A binder for this site on a four helix bundle protein from Myxococcia had to cover a chemically mixed surface, where nonpolar side chains and proline rings lay among arginines and loop backbone. Burying nonpolar surface is generally favorable, but polar groups buried along with it need new hydrogen-bond partners. All structures and binding effects described here were predicted, and none were measured.

Target sequence: MADTPRFGIRFKGQPANEDHPGPGAIRGEVAAPAARHDRVPIYHSALELAGQAHAVIELAETERFFLRDQLDRKSSLIPQLIAQGLATADMSGRRALFRQARHALTDCATIFDMMLERSSARRDVLDRARSLALALLDQLVPLTTEPPKMW

Starting binder, an 81-residue minibinder: DSELKKRLKRLQKRTERILINNDEEEVKKNTAEALEKLDELEEAVDEDDELPEEEKKKYRAWIDWLRRQLYGLAPMIIEDD

The predicted pose of the binder on its target:
Amino acid sequence: MADTPRFGIRFKGQPANEDHPGPGAIRGEVAAPAARHDRVPIYHSALELAGQAHAVIELAETERFFLRDQLDRKSSLIPQLIAQGLATADMSGRRALFRQARHALTDCATIFDMMLERSSARRDVLDRARSLALALLDQLVPLTTEPPKMW
Amino acid sequence: DSELKKRLKRLQKRTERILINNDEEEVKKNTAEALEKLDELEEAVDEDDELPEEEKKKYRAWIDWLRRQLYGLAPMIIEDD
């Protein structure tokens, strides 16, 4: 049987035994549907960016430690914040988490820009990382805004 | 409130319920219905000859905002059967 739960994921969304209620995950996770972030395209885009940022960090051994450390921290934070936002039922809190992800993402894109200005030797890897960051930003920005004011 | 504004508010509430729904089958079904109704609302906005273009832009901005909420986040299995 497929009995391998993942990272706070409640697989299949049903109690396994019907008479054995899930642990407190259902009771305490009104805002955390276990499978939702695994299937949402923006979350996978964030994972792809984090992987590409790691490749950049491995290739950028001559860059200043601070920039590499910032990139590592920011790129790792983005999928976590997106997953948390996806799990948050309060719409204002949800947007706040996505705004934090957007800020981290903008920082990553800025770091890629700085590296591109300083080096042409790894341009294809940096360009790919930058393209992934900009594509994710396009997906994320609308989720960070309040509804348009109309009334 | 105009009828178009009332339709938009109902779709906003429907969208919010979808975004927090944990039931995979309900999310899939309700997202498809909400997107269809958003398309219908946009068509009604576009065809309204008495609505000023400035107001039409506001409705379209709202409709697009709701689509992005649904498309990017809610349908965990939209493309999957």

Each mutant was made from the best design so far, the incumbent, and compared with it. Every swap was in the binder.

## Mutant 1: A61L

A61L scored level with the incumbent and was not kept. Alanine at this helix 3 position already rested against the target's Pro148, and the larger leucine found no further partner.

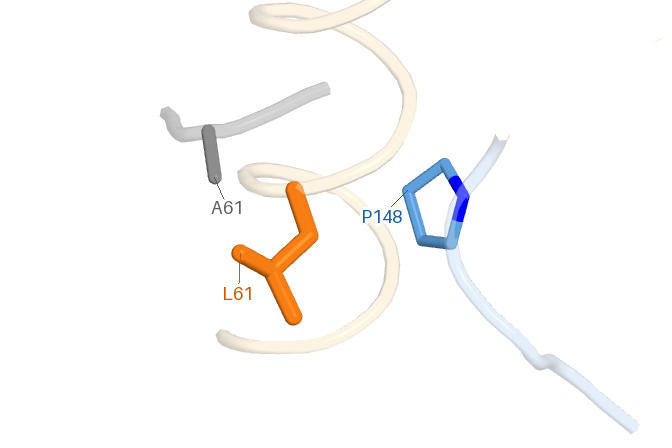
A61L beside target Pro148, with the old side chain gray, the new one orange and target residues blue. Each close-up shows one of several predicted models, with close polar atoms joined by dashes; a bond that most other predictions lack is treated as absent in the text.

## Mutant 2: N22Y, N30Q, G72A

N22Y, N30Q and G72A together left the standing unchanged. In the loop after helix 1, Tyr22 reached the target's Pro33 and Arg36, where asparagine had made no lasting contact. Ala72 in helix 3 met target Leu143, while position 30 in helix 2 stayed off the interface. The added contacts brought no evident benefit.

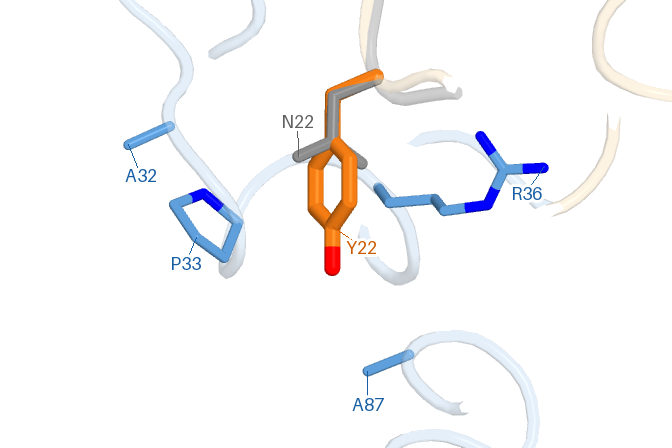
N22Y near target Pro33 and Arg36, with the old binder laid onto the new pose.

## Mutant 3: I18M, Q69I

The pair I18M and Q69I scored below the incumbent. The binder's Ile18 had hydrogen-bonded through its backbone to target Arg36, and its Gln69 to the backbone of target Pro142. Isoleucine cannot replace an amide's hydrogen bond, a plausible cost, but the mutant could not be placed reliably and either swap might have been responsible.

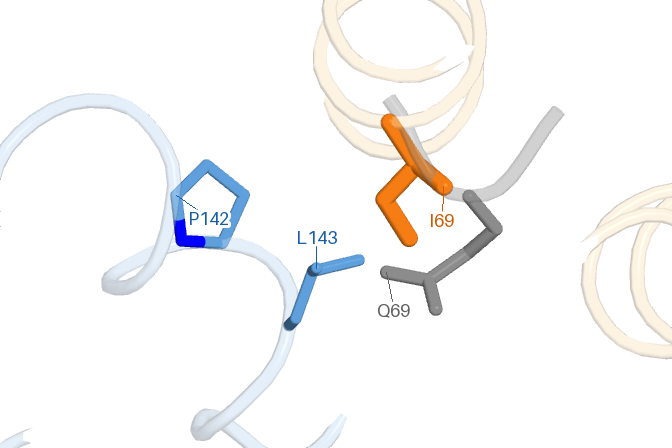
Q69I with target Pro142 and Leu143.

## Mutant 4: K9F, Y59H, R68E

With K9F, Y59H and R68E, the design scored about the same. The binder shifted, but His59 lay against target Trp151 as tyrosine had, suggesting that either ring could serve. Glu68 gave up arginine's contact with target Pro142, and position 9 had no regular partner before or after.

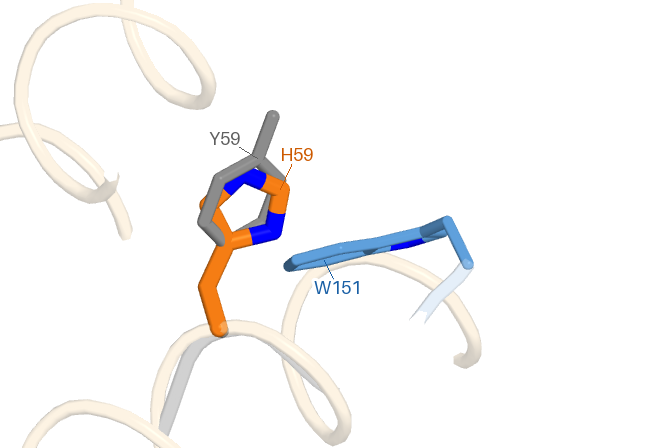
Y59H beside target Trp151, with the old binder laid onto the new pose.

## Mutant 5: W65N

W65N scored on a par with the incumbent. The tryptophan in helix 3 had hydrogen-bonded to target Thr145 and covered Glu146, Pro147 and Pro148, whereas asparagine touched only Pro142. New contacts may have compensated, including a hydrogen bond from binder Arg68 to the backbone of target Asp138. The tryptophan was retained.

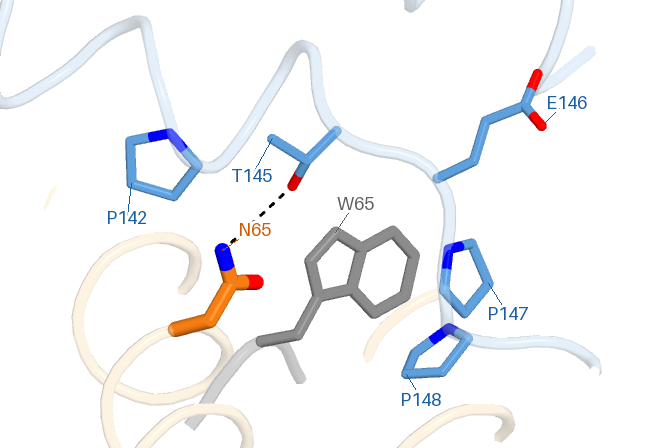
W65N with target Pro142 and Thr145 through Pro148.

## Mutant 6: N22Y, E24P, G72A

N22Y, E24P and G72A scored above the incumbent, and all were carried forward. In a shifted pose, Tyr22 lay against the target's Arg36, Val40 and Leu86 and hydrogen-bonded to Arg94 and the Leu86 backbone. Ala72 again met target Leu143. Pro24, early in helix 2, still touched target Arg39 but lacked glutamate's salt bridge.

Mutant 2 had shared two of these swaps without gaining, so the difference lay in having Pro24 or lacking Gln30. Proline may have constrained the adjoining loop in a way that seated the tyrosine better.

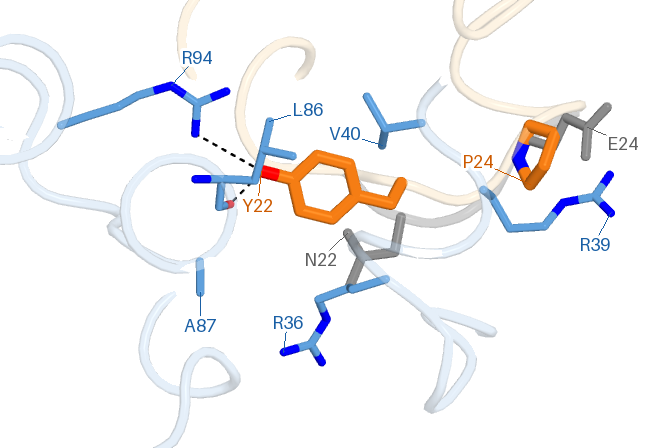
N22Y and E24P near target Arg36, Arg39, Val40, Leu86 and Arg94, with the old binder laid onto the new pose.

## Mutant 7: W62R, L73F

Combining W62R and L73F, both in helix 3, gave a mutant that scored far above the incumbent and replaced it. Arg62 preserved tryptophan's contacts with the target's Pro147, Pro148 and Met150, including the hydrogen bond to the Pro148 backbone. Arginine's long hydrocarbon stem and polar tip can do both jobs. Phe73 reached target Leu143, whereas leucine had lost its hold in the preceding pose.

As the binder moved, its Met76 settled against target Ile42 and Gln139 and formed a backbone-to-backbone hydrogen bond with Ile42. This reseating may explain the gain, though neither swap was tested alone.

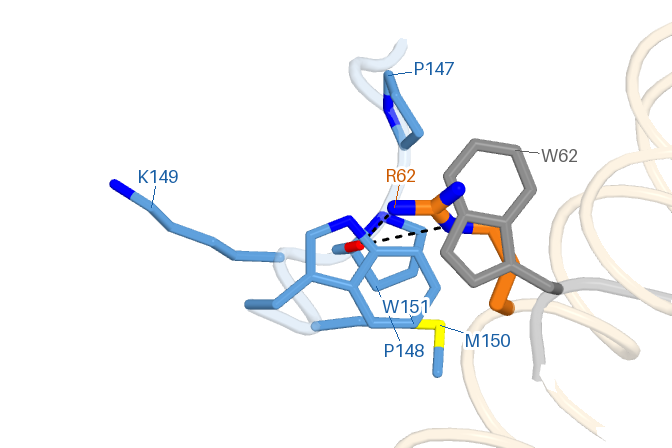
W62R beside target Pro147 through Trp151.

## Mutant 8: L19Y, K58T, E79D

L19Y, K58T and E79D scored far below the incumbent. In helix 1, Tyr19 leaned on target Arg94 without the backbone hydrogen bond that leucine had made. Thr58 still touched target Met150, but the shorter Asp79 lost target Pro41. The pose changed, separating binder Tyr22 from target Leu86 and breaking binder Met76's bond to target Ile42. These scattered losses probably added up.

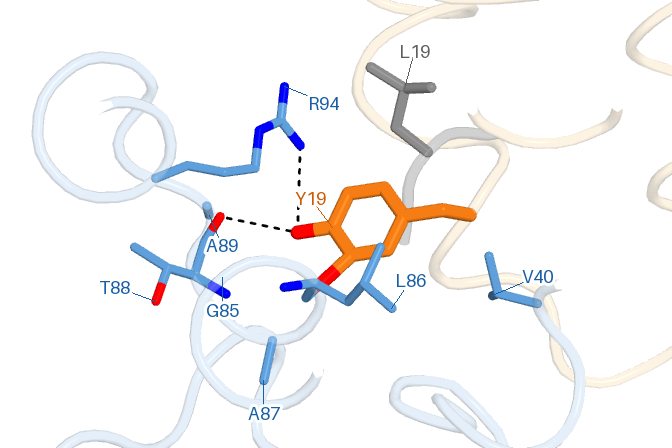
L19Y near target Leu86, Ala89 and Arg94, with the old binder laid onto the new pose.

## Mutant 9: A72L

On its own, A72L dropped the design far below the incumbent. Leucine touched the same target residues as alanine, Pro142 and Leu143, but the binder was displaced. Its Trp65 lost a hydrogen bond to target Thr145, its Gln69 lost one to the Pro142 backbone, and its Arg62 left Pro147. The extra bulk probably wedged helix 3 away from the surface.

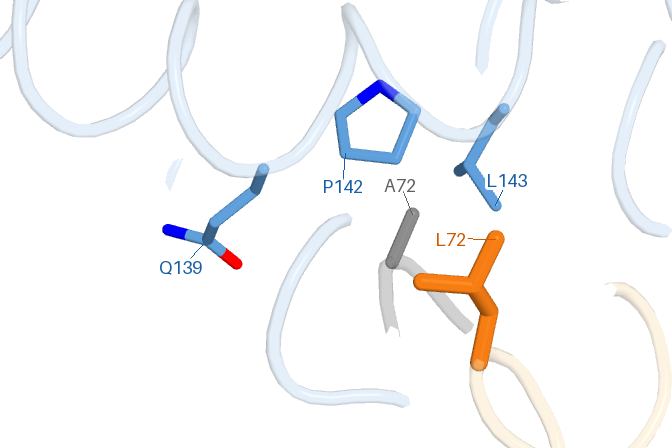
A72L with target Gln139, Pro142 and Leu143.

## Mutant 10: Y22H, P75G

Y22H with P75G scored neither above nor below the incumbent to any clear degree. His22 kept tyrosine's contacts with target Val40 and Leu86 and its bond to the Leu86 backbone, though not the bond to Ala87. A smaller polar ring apparently sufficed. Position 75 only grazed the target in either form.

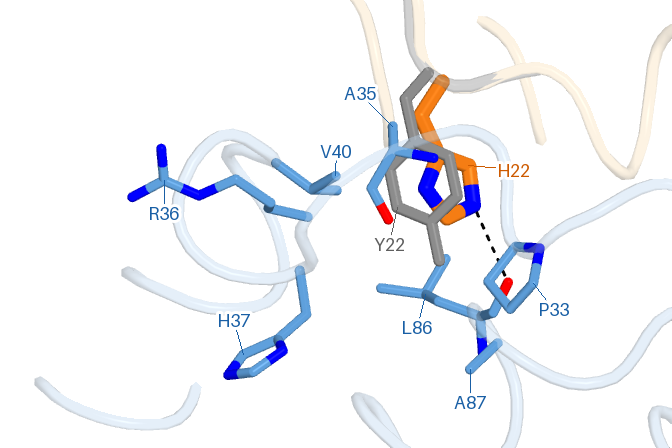
Y22H among target Ala35, Arg36, Val40, Leu86 and Ala87.

## Mutant 11: K5M, M76E

The swaps K5M and M76E produced roughly a tie, and the incumbent stayed. Met5 in helix 1 added target Met150 to lysine's contact with Trp151. Glu76 surrendered methionine's hold on target Ile42, Gln139 and Leu143, as might be expected of a charge at a largely nonpolar patch. In the altered pose, binder Ile20 gained a backbone hydrogen bond with target Ala35 and contact with Met91, perhaps offsetting the losses.

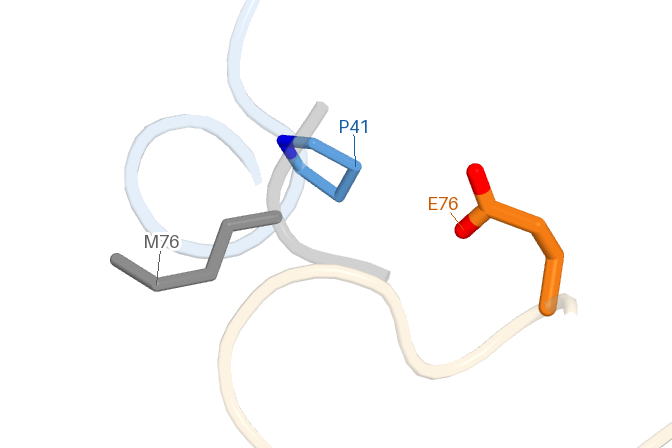
M76E near target Pro41, with the old binder laid onto the new pose.

## Mutant 12: Y59L, R68W, M76W

Y59L, R68W and M76W scored below the incumbent. Leu59 kept contact with target Met150, and Trp68 lay on target Pro142 and Thr145. Trp76, however, rested on target Pro41 instead of methionine's site at Ile42, and binder Tyr22 came away from target Leu86. Two large new rings may have forced a poorer fit.

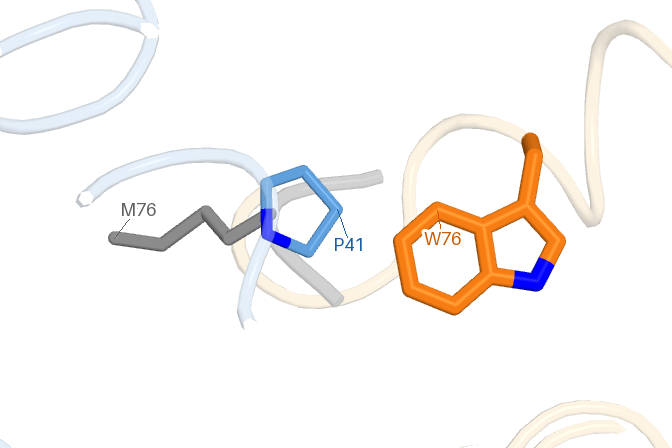
M76W beside target Pro41, with the old binder laid onto the new pose.

## Mutant 13: K5I, K58M, F73E

A mutant carrying K5I, K58M and F73E scored far below the incumbent. The lysines had touched target Trp151 and Met150, respectively, and the phenylalanine target Leu143. No dependable pose emerged. A carboxylate facing nonpolar surface was a likely liability, but the lysine swaps could not be excluded.

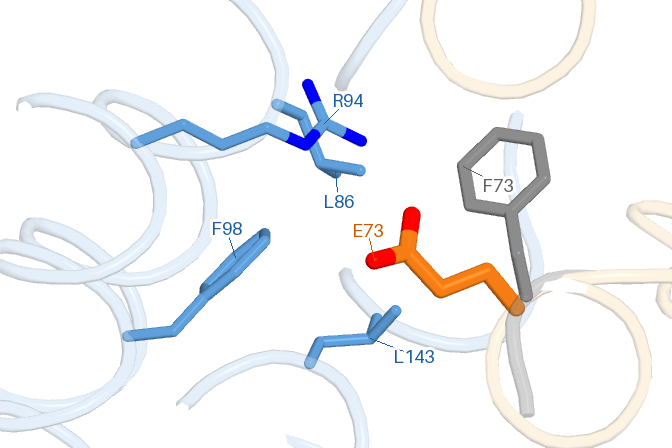
F73E near target Leu86, Phe98 and Leu143, with the mutant laid onto the earlier design's pose.

## Mutant 14: K58R, A61I, I77V

Three helix 3 swaps, K58R, A61I and I77V, put the design below the incumbent. Arg58 lost lysine's contact with target Met150, and the shorter Val77 no longer reached target Val40. Ile61 touched only target Pro148, as alanine had, while binder Arg62 left target Pro147. Thinner packing at both ends of the helix was a possible cause.

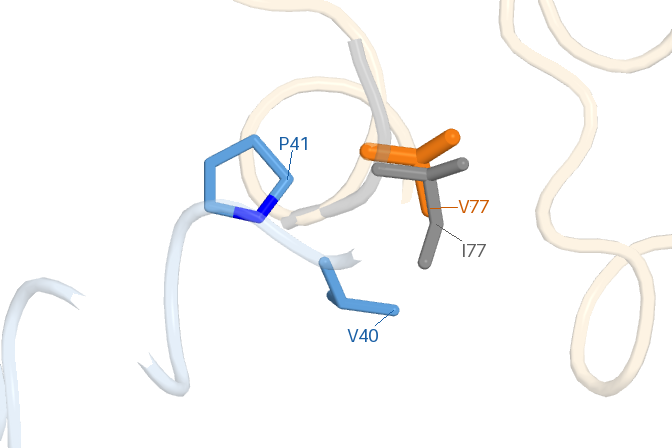
I77V near target Val40 and Pro41.

## Mutant 15: Y59F, I78L, E79S

Y59F, I78L and E79S together scored below the incumbent. The binder shifted, and position 59 exchanged target Met150 for Trp151. In the binder's tail, position 78 still only brushed target Pro41, and Ser79 weakened glutamate's contact with that ring. These small differences did not clearly explain the decline.

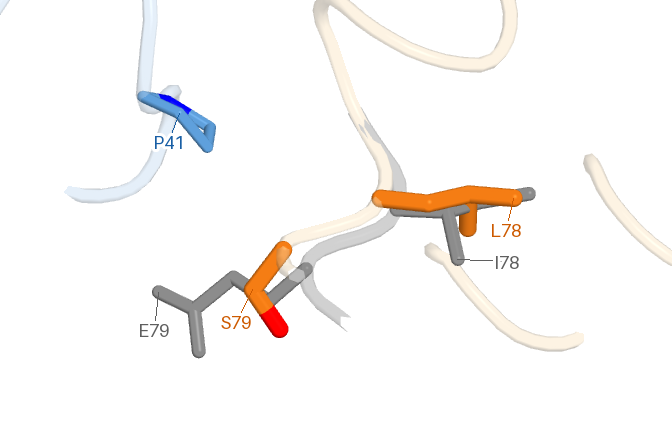
I78L and E79S near target Pro41, with the old binder laid onto the new pose.

## Mutant 16: I20L

I20L scored above the incumbent and was adopted. At the end of helix 1, isoleucine had only skimmed the target's Thr88, Ala89, Met91 and Arg94, whereas leucine settled onto Ala89 and Met91. Leucine branches farther from the backbone, which probably suited this patch. The gain came even though the pose shifted and binder Phe73 lost target Leu143.

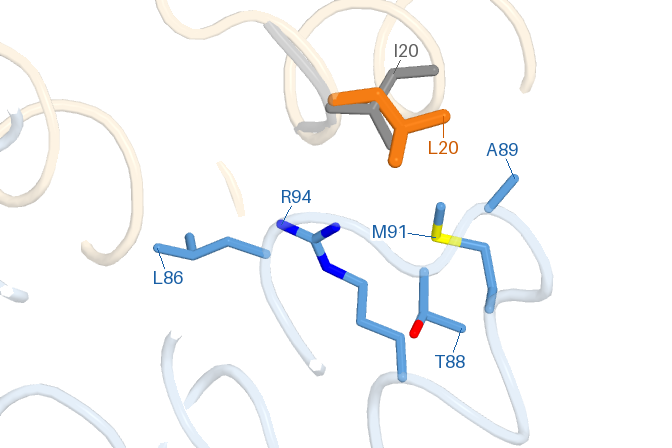
I20L among target Thr88, Ala89, Met91 and Arg94.

## What the target wanted

Mutant 16 was the best design overall. It carried I20L, N22Y, E24P, W62R, G72A and L73F, scored far above the start, and had a confidently predicted interface.

Final binder: DSELKKRLKRLQKRTERILLNYDPEEVKKNTAEALEKLDELEEAVDEDDELPEEEKKKYRARIDWLRRQLYAFAPMIIEDD

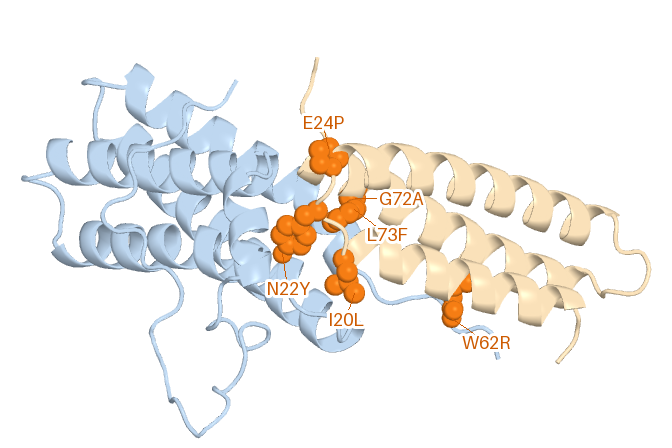
The whole final complex, with the target pale blue, the binder pale orange and side chains that differ from the start as orange spheres.

At the end of helix 1, the predictions favored leucine at binder position 20 against target Ala89 and Met91, beside Leu19 with its backbone bonded to target Arg94. Position 22 suited a hydrogen-bonding ring, tyrosine or histidine, against target Val40 and Leu86, in designs that also had Pro24.

Along helix 3, binder Arg62, Trp65 and Gln69 combined packing and hydrogen bonds across the target's stretch from Pro142 to Met150, although Trp65 had been replaceable in the starting design. The nonpolar Met76 and Ile77 covered target Ile42 and Val40, with Met76 dispensable in one alternative pose. Phe73 arrived with the large gain but did not keep its contact.

The clearest thing to avoid was bulk at binder position 72, where the predictions favored a small side chain such as alanine against target Pro142 and Leu143. Tyrosine at 19, isoleucine at 69, glutamate at 73, tryptophan at 76 and shorter side chains at 77 or 79 also warranted caution, though each scored lower only in company with other swaps.